The target was a bacterial Tail X family protein.

Target sequence: MIIYTTKDGDMLDHICWKHYGTESAVPEVLEANPGLVDLGAVLEAGVEIILPEIATPEPDQGTSLWD

Starting nanobody (VHH), numbered sequentially along the chain: QVQLVESGGGLVQAGGSLRLSCAVSGRTADVHAVGWFRQAPGKEREFVATIIWRSGRPLYADSVKGRFTISRDTAKNMVFLQMNSLKIEDTALYYCAVAEPREYVDVDNEGDYNYWGQGTQVTVSS

Structure prediction before any mutation:
């Protein structure tokens, strides 16, 4: 699990793209950070954001997680 | 720059409870997160829990989630680890650690913690 400290002008979708390689992680990050959505789209510096470990979904690829 | 002193360790029966304390002194500006790690004999030191100093937001290892609670008292510069439902495998030397402010902190990685206490022993018996 990662604690990210924002810079002025950060946006959550850009943070997710930079860290996870995709913007599709935004809902999971919002769930992990209650109240983050209320700060608006453009974040001030010094906001502490938990970037959770995101499990690889089984349905997208032939990779098995049963073992 | 930051000094850490753990206390509250001891001997406890399985199923029992124990509360650890960590006194944090020195430059509070250097305190971003305060974590607990533990090391059993012959094993690598492992992450237990951390608390983000400013927000009080707790984070836990899966092995202790639901049994341990981390908290802090900003007025006294103290961090606490309440350990409930203790198991024999919780036996270890417990360390308090501080991570300095930085853009990214991996709470599971002991290398991201800049300051360490000397540890307090927790022994769980049957």
């Amino acid at each position: 699990m990662i604690i990210y400290t924002t810079k002025d002008g950060d946006m959550l979708d850009h943070i997710c793209w930079k860290h996870y390689g995709t913007e599709s992680a935004v809902p999971e990050v919002l769930e992990a950070n209650p109240g983050l959505v209320d700060l608006g789209a453009v974040l001030e510096a010094g906001v502490e954001i938990i970037l959770p470990e995101i499990a690889t979904p089984e349905p997208d690829q032939g990779t098995s997680l049963w073992d | 720059q930051v000094q850490l002193v753990e206390s509250g360790g001891g001997l406890v029966q399985a199923g029992g409870s124990l509360r650890l304390s960590c006194a944090v002194s020195g430059r509070t500006a250097d305190v971003h997160a305060v974590g607990w790690f533990r090391q059993a004999p012959g094993k690598e030191r492992e992450f237990v829990a951390t608390i983000i100093w400013r927000s009080g937001r707790p984070l836990y290892a899966d092995s202790v989630k639901g049994r341990f609670t981390i908290s802090r008292d900003t007025a006294k510069n103290m961090v606490f680890l309440q350990m409930n439902s203790l198991k024999i495998e919780d036996t270890a030397l417990y360390y308090c650690a501080v991570a300095e402010p930085r853009e990214y902190v991996d709470v599971d990685n002991e290398g991201d913690y800049n300051y360490w206490g000397q540890g307090t022993q927790v022994t769980v018996s049957s």

All structures and binding effects described here were predicted by computation; none was measured.

## Step 1: Glu103

With glutamine in place of Glu103, in the binder's CDR3, the modelled interface improved. Glutamate had formed a salt bridge with target Lys7. Glutamine instead lay against that lysine and hydrogen-bonded to target Tyr4, keeping the packing with Tyr4 and the backbone hydrogen bond to target Thr5. The amide's contacts apparently outweighed the lost charge pair, and this variant became the parent sequence.

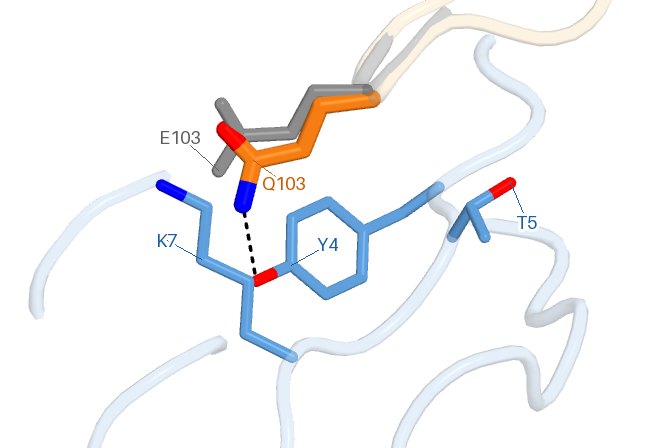
Glutamine (orange) in place of Glu103 (gray), with target Tyr4, Thr5 and Lys7 (blue). Throughout, dashed lines are the polar contacts of just the one model drawn; the description keeps to bonds found in a majority of the models.

## Step 2: Gln103 and Val105

Glutamate in place of Gln103, with isoleucine in place of Val105, weakened predicted binding. Position 105 kept its backbone hydrogen bond to target Ile3, and its binder neighbors gained contacts with target Leu51 and Met1. Glutamate, however, traded the hydrogen bond to target Tyr4 for the old salt bridge, which probably contributed to the loss.

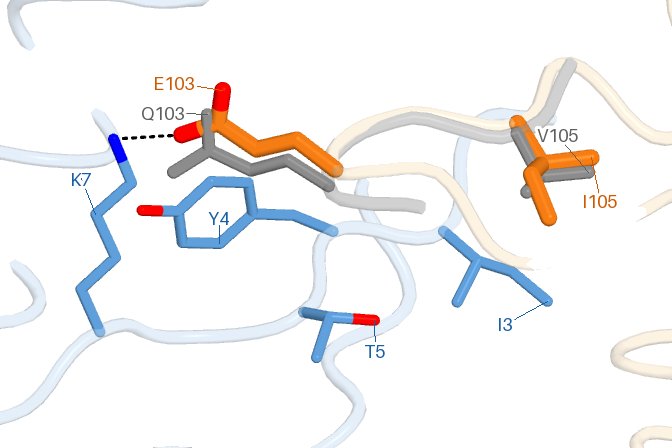
Glutamate at 103 and isoleucine at 105, with target Ile3, Tyr4, Thr5 and Lys7.

## Step 3: Gln103 and Asn114

Glutamate in place of Gln103 and aspartate in place of Asn114 were together computed to be unfavorable. Neither residue at CDR3 position 114 made lasting contact with the target, so the likelier cause was again the loss of glutamine's hydrogen bond to target Tyr4.

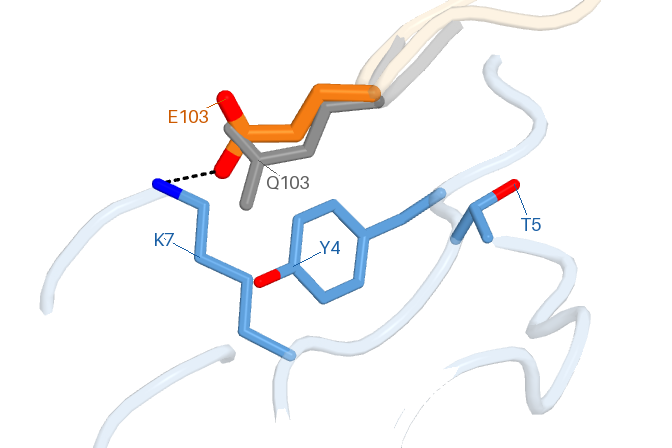
Glutamate in place of Gln103, with target Tyr4, Thr5 and Lys7.

## Step 4: Gln103

The modelled interface deteriorated sharply with asparagine in place of Gln103, and the binder could no longer be placed reliably. Asparagine carries the same amide on a side chain one carbon shorter, suggesting that reach mattered for engaging target Tyr4 and Lys7.

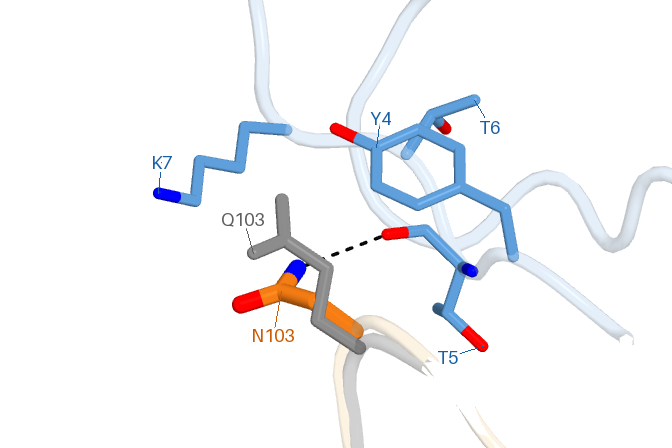
Asparagine in place of Gln103, with target Tyr4 through Lys7.

## Step 5: Asp106

Tyrosine in place of Asp106, in CDR3, gave weaker predicted binding. Both residues rested against target Ile2, so the larger ring found no new partner. The contacts did not explain the decline.

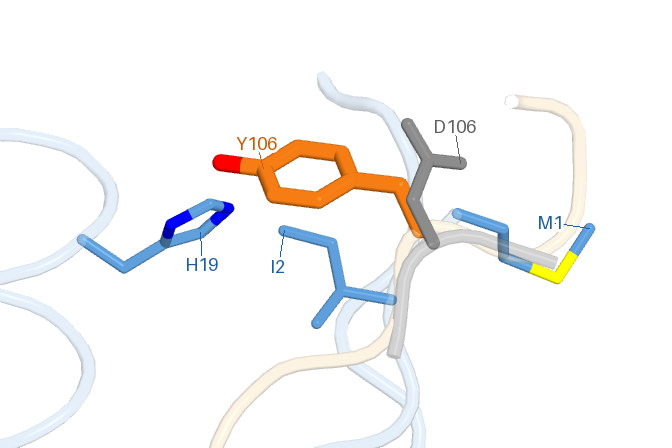
Tyrosine in place of Asp106, with target Met1, Ile2 and His19.

## Step 6: Ile52 and Arg54

Two CDR2 mutations, lysine in place of Ile52 and asparagine in place of Arg54, were computed to be highly unfavorable. No dependable binding geometry emerged. Ile52 had sat against target Ile3, while Arg54 only grazed target Gly46 and Glu48. A charge beside a hydrophobic residue may have been costly, but the two effects were not separated.

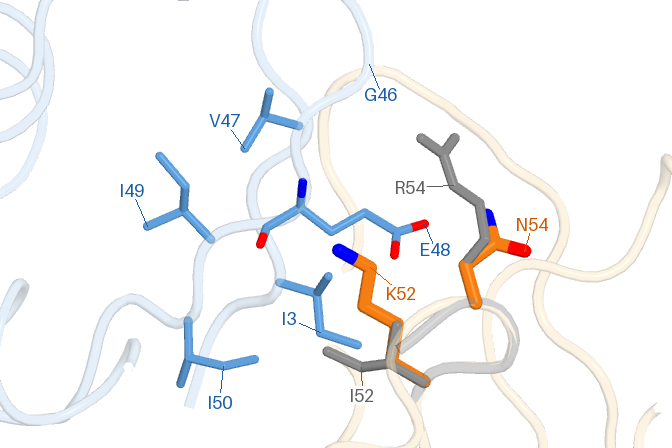
Lysine at 52 and asparagine at 54, overlaid on the parent pose near target Ile3, Gly46 and Glu48.

## Step 7: Tyr104 and Val107

Predicted binding was much weaker with leucine in place of Tyr104 and glutamate in place of Val107, and the arrangement of the complex became uncertain. In the parent's CDR3, the tyrosine had covered target Ile2 and Tyr4, and the valine target Met1 and Ile3. Either removing the ring or charging a nonpolar contact could have been responsible.

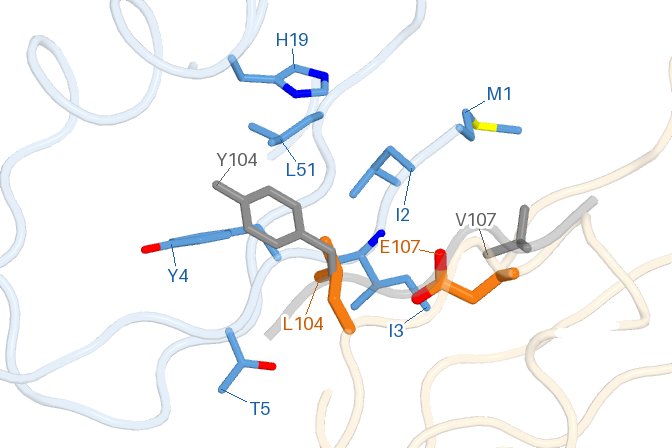
Leucine at 104 and glutamate at 107, overlaid on the parent pose near target Met1 through Thr5.

## Step 8: Asp106 and Val107

With asparagine in place of Asp106 and tyrosine in place of Val107, the modelled interface deteriorated greatly, leaving no trustworthy placement. Asp106 had touched target Ile2, and Val107 had paired its backbone with that of target Met1. A bulky ring might have disrupted this pairing, although asparagine could also have contributed.

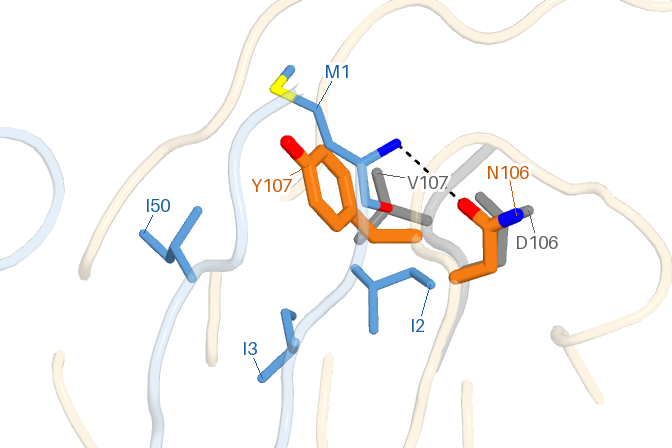
Tyrosine at 107 and asparagine at 106, with target Met1, Ile2, Ile3 and Ile50.

## Step 9: Arg57 and Asp108

Isoleucine in place of Arg57 (CDR2) and leucine in place of Asp108 (CDR3) made predicted binding far weaker, and the binding mode was unresolved. Leucine removed a negative charge near target Glu53. Any benefit was perhaps outweighed by losing the arginine, which had hydrogen-bonded to the backbone of target Ala32 and leaned on target Ile50.

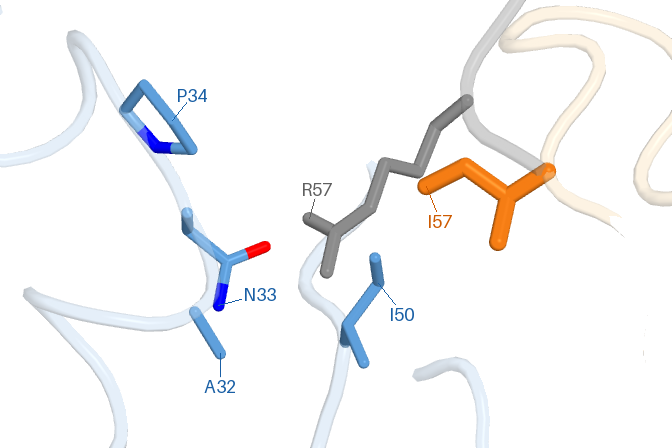
Isoleucine in place of Arg57, with target Ala32, Asn33, Pro34 and Ile50.

## Step 10: Arg54

Leucine in place of Arg54 was computed to be strongly unfavorable, and the binder had no clear position on the target. The arginine's faint contacts in the parent sequence did not account for this. In the starting model, however, it had bonded to the backbone of target Gly46 and formed a salt bridge with target Glu48, neither of which a leucine side chain can do.

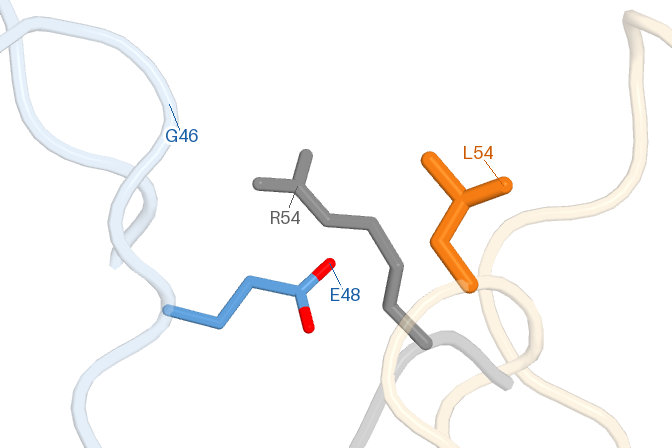
Leucine in place of Arg54, with target Gly46 and Glu48.

## Step 11: Ile52 and Arg57

The modelled interface deteriorated severely with asparagine in place of Ile52 and tyrosine in place of Arg57. The new contacts could not be assigned with confidence. The pair plausibly compromised both the hydrophobic contact with target Ile3 and the hydrogen bond to the backbone of target Ala32.

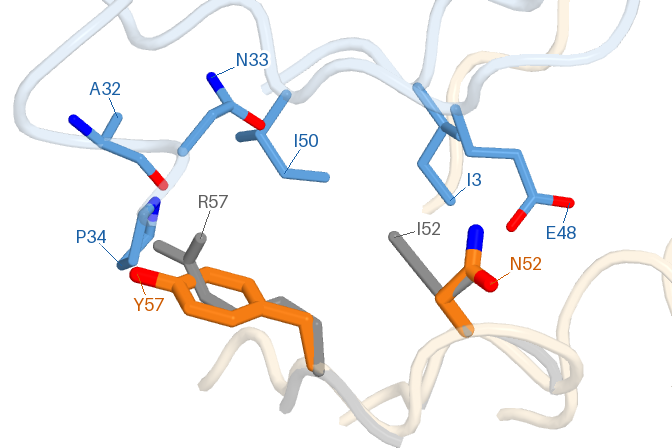
Tyrosine at 57 and asparagine at 52, overlaid on the parent pose near target Ile3, Ala32 and Ile50.

## Step 12: Gln103

Threonine in place of Gln103 left predicted binding much weaker, with no well-defined complex. Though polar, threonine is short and branched, and like asparagine it probably could not reproduce glutamine's contacts with target Tyr4 and Lys7.

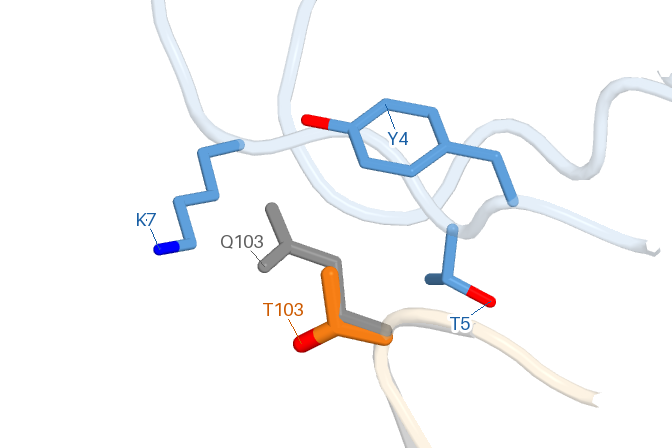
Threonine in place of Gln103, with target Tyr4, Thr5 and Lys7.

## Step 13: Pro58 and Tyr104

With alanine in place of Pro58 and tryptophan in place of Tyr104, the modelled interface improved. Tryptophan retained the contacts with target Ile2 and Tyr4 and extended to target Lys18, His19 and Leu51, while binder Phe47 met target Met1. CDR2 position 58 had no persistent contact before or after. The broader ring was thus the likelier cause, though this step did not isolate it. Both mutations entered the parent sequence.

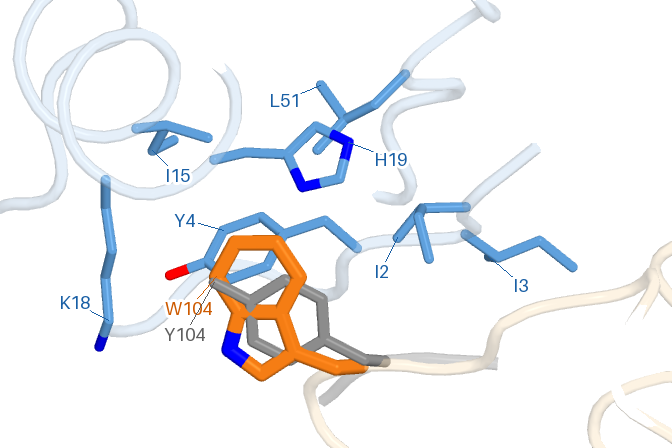
Tryptophan in place of Tyr104, with target Ile2, Tyr4, Lys18, His19 and Leu51.

## Step 14: Val107

Isoleucine in place of Val107 was computed to be highly unfavorable. It kept valine's contacts with target Met1 and Ile3, and binder His32 gained one with target Glu48. However, binder Phe47 and Leu59 lost touch with Met1 and Ile3, respectively, and binder Arg54 lost its hydrogen bond to target Gly46. One extra carbon seemed enough to shift how the binder sat.

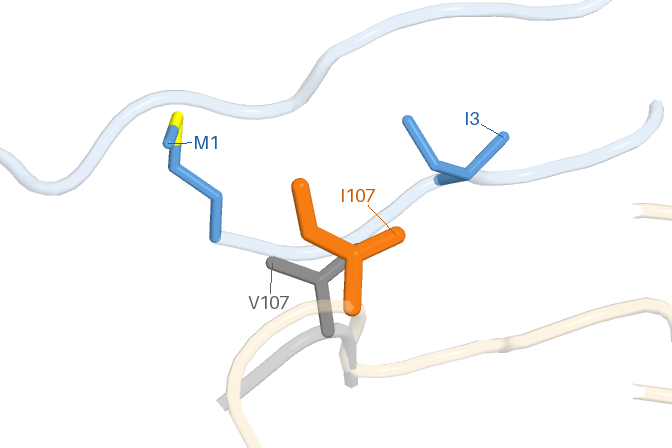
Isoleucine in place of Val107, with target Met1 and Ile3.

## Step 15: Ala29 and Arg102

Predicted binding was stronger with serine in place of Ala29 (CDR1) and lysine in place of Arg102 (CDR3). Position 29 made no stable contact, and either basic residue at 102 merely brushed target Thr5, so the contacts offered no explanation. Both mutations were carried into the parent sequence.

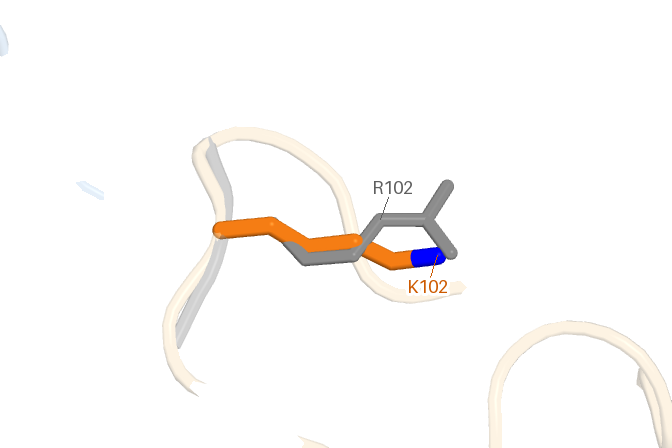
Lysine in place of Arg102, with no target residue near enough to be drawn.

## Step 16: Ser55 and Leu59

With arginine in place of Ser55 and isoleucine in place of Leu59, both in CDR2, the modelled interface deteriorated sharply. Serine had skimmed target Glu48, and arginine added only a glancing contact with target Val47. Isoleucine, like leucine, met target Met1, Ile3 and Ile50. Such similar contacts left the large loss unexplained.

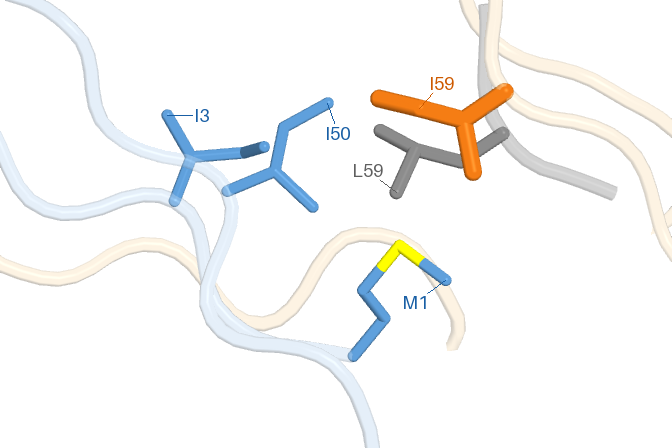
Isoleucine in place of Leu59, with target Met1, Ile3 and Ile50.

## Step 17: Gln103 and Val105

Tyrosine in place of Gln103, with methionine in place of Val105, weakened predicted binding. The backbone bonds to target Thr5 and Ile3 survived. Tyrosine reached target Tyr4 and Lys7 but lacked glutamine's hydrogen bond to Tyr4, and binder Ile52 parted from target Ile50. Either loss may have mattered.

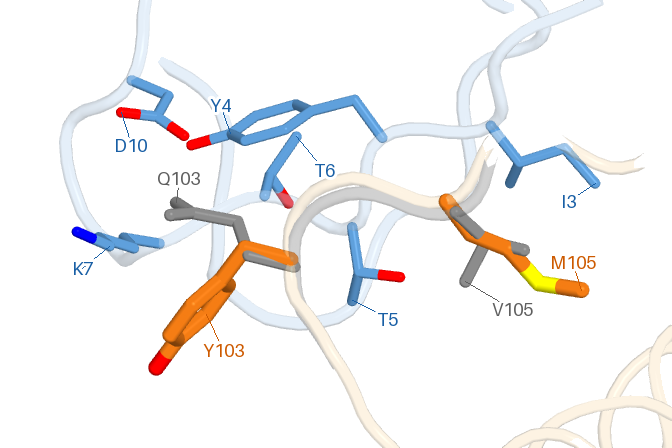
Tyrosine at 103 and methionine at 105, with target Ile3, Tyr4, Thr5 and Lys7.

## Step 18: Arg54 and Asp106

Lysine in place of Arg54 and glutamate in place of Asp106 were jointly computed to be unfavorable. Position 106 still touched target Ile2. Lysine kept the hydrogen bond to target Gly46 and lay against target Glu48, but lost the salt bridge that arginine made there in this parent. Conserving charge apparently did not conserve the pairing geometry.

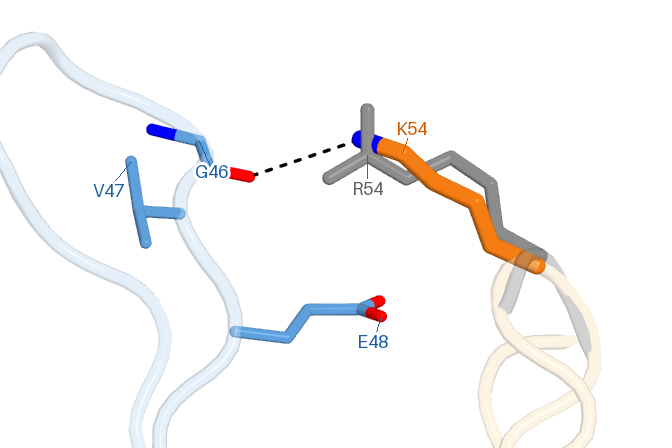
Lysine in place of Arg54, with target Gly46, Val47 and Glu48.

## Step 19: Trp104

With tyrosine in place of Trp104, the modelled interface deteriorated. The smaller ring held target Ile2 and Tyr4 but gave up target Lys18, His19 and Leu51, and binder Ile52 lost contact with target Ile50. This single reversal showed that tryptophan itself contributed, probably through its wider coverage.

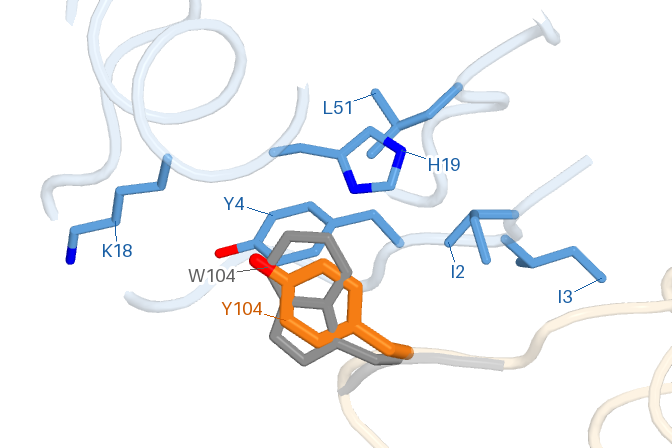
Tyrosine in place of Trp104, with target Ile2, Tyr4, Lys18, His19 and Leu51.

## The resulting design

The best design was the parent sequence established in step 15: QVQLVESGGGLVQAGGSLRLSCAVSGRTSDVHAVGWFRQAPGKEREFVATIIWRSGRALYADSVKGRFTISRDTAKNMVFLQMNSLKIEDTALYYCAVAEPKQWVDVDNEGDYNYWGQGTQVTVSS

It carried Ser29, Ala58, Lys102, Gln103 and Trp104. Its predicted binding was far stronger than that of the starting nanobody, and its interface was modelled with moderate confidence.

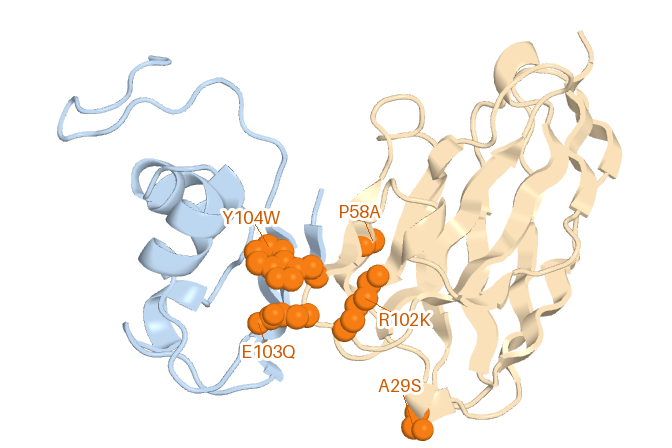
The final complex, with the target pale blue, the binder pale orange and the mutated side chains as orange spheres.

The predictions favored a CDR3 whose backbone at 103, 105 and 107 paired with target Thr5, Ile3 and Met1. Along this stretch they preferred glutamine's long, neutral amide at 103, tryptophan's broad ring at 104 and a compact valine at 107. In CDR2 they favored keeping hydrophobic Ile52 and Leu59 over target Ile3 and Ile50, Arg54 beside target Gly46 and Glu48, and Arg57 beside target Ala32 and Asn33, although of these four only Arg54 was varied alone.

The predictions argued against short side chains at 103, a smaller ring at 104, tyrosine at 106, added bulk at 107 and replacement of either CDR2 arginine. Even a conservative exchange, isoleucine for valine at 107, carried a large computed cost.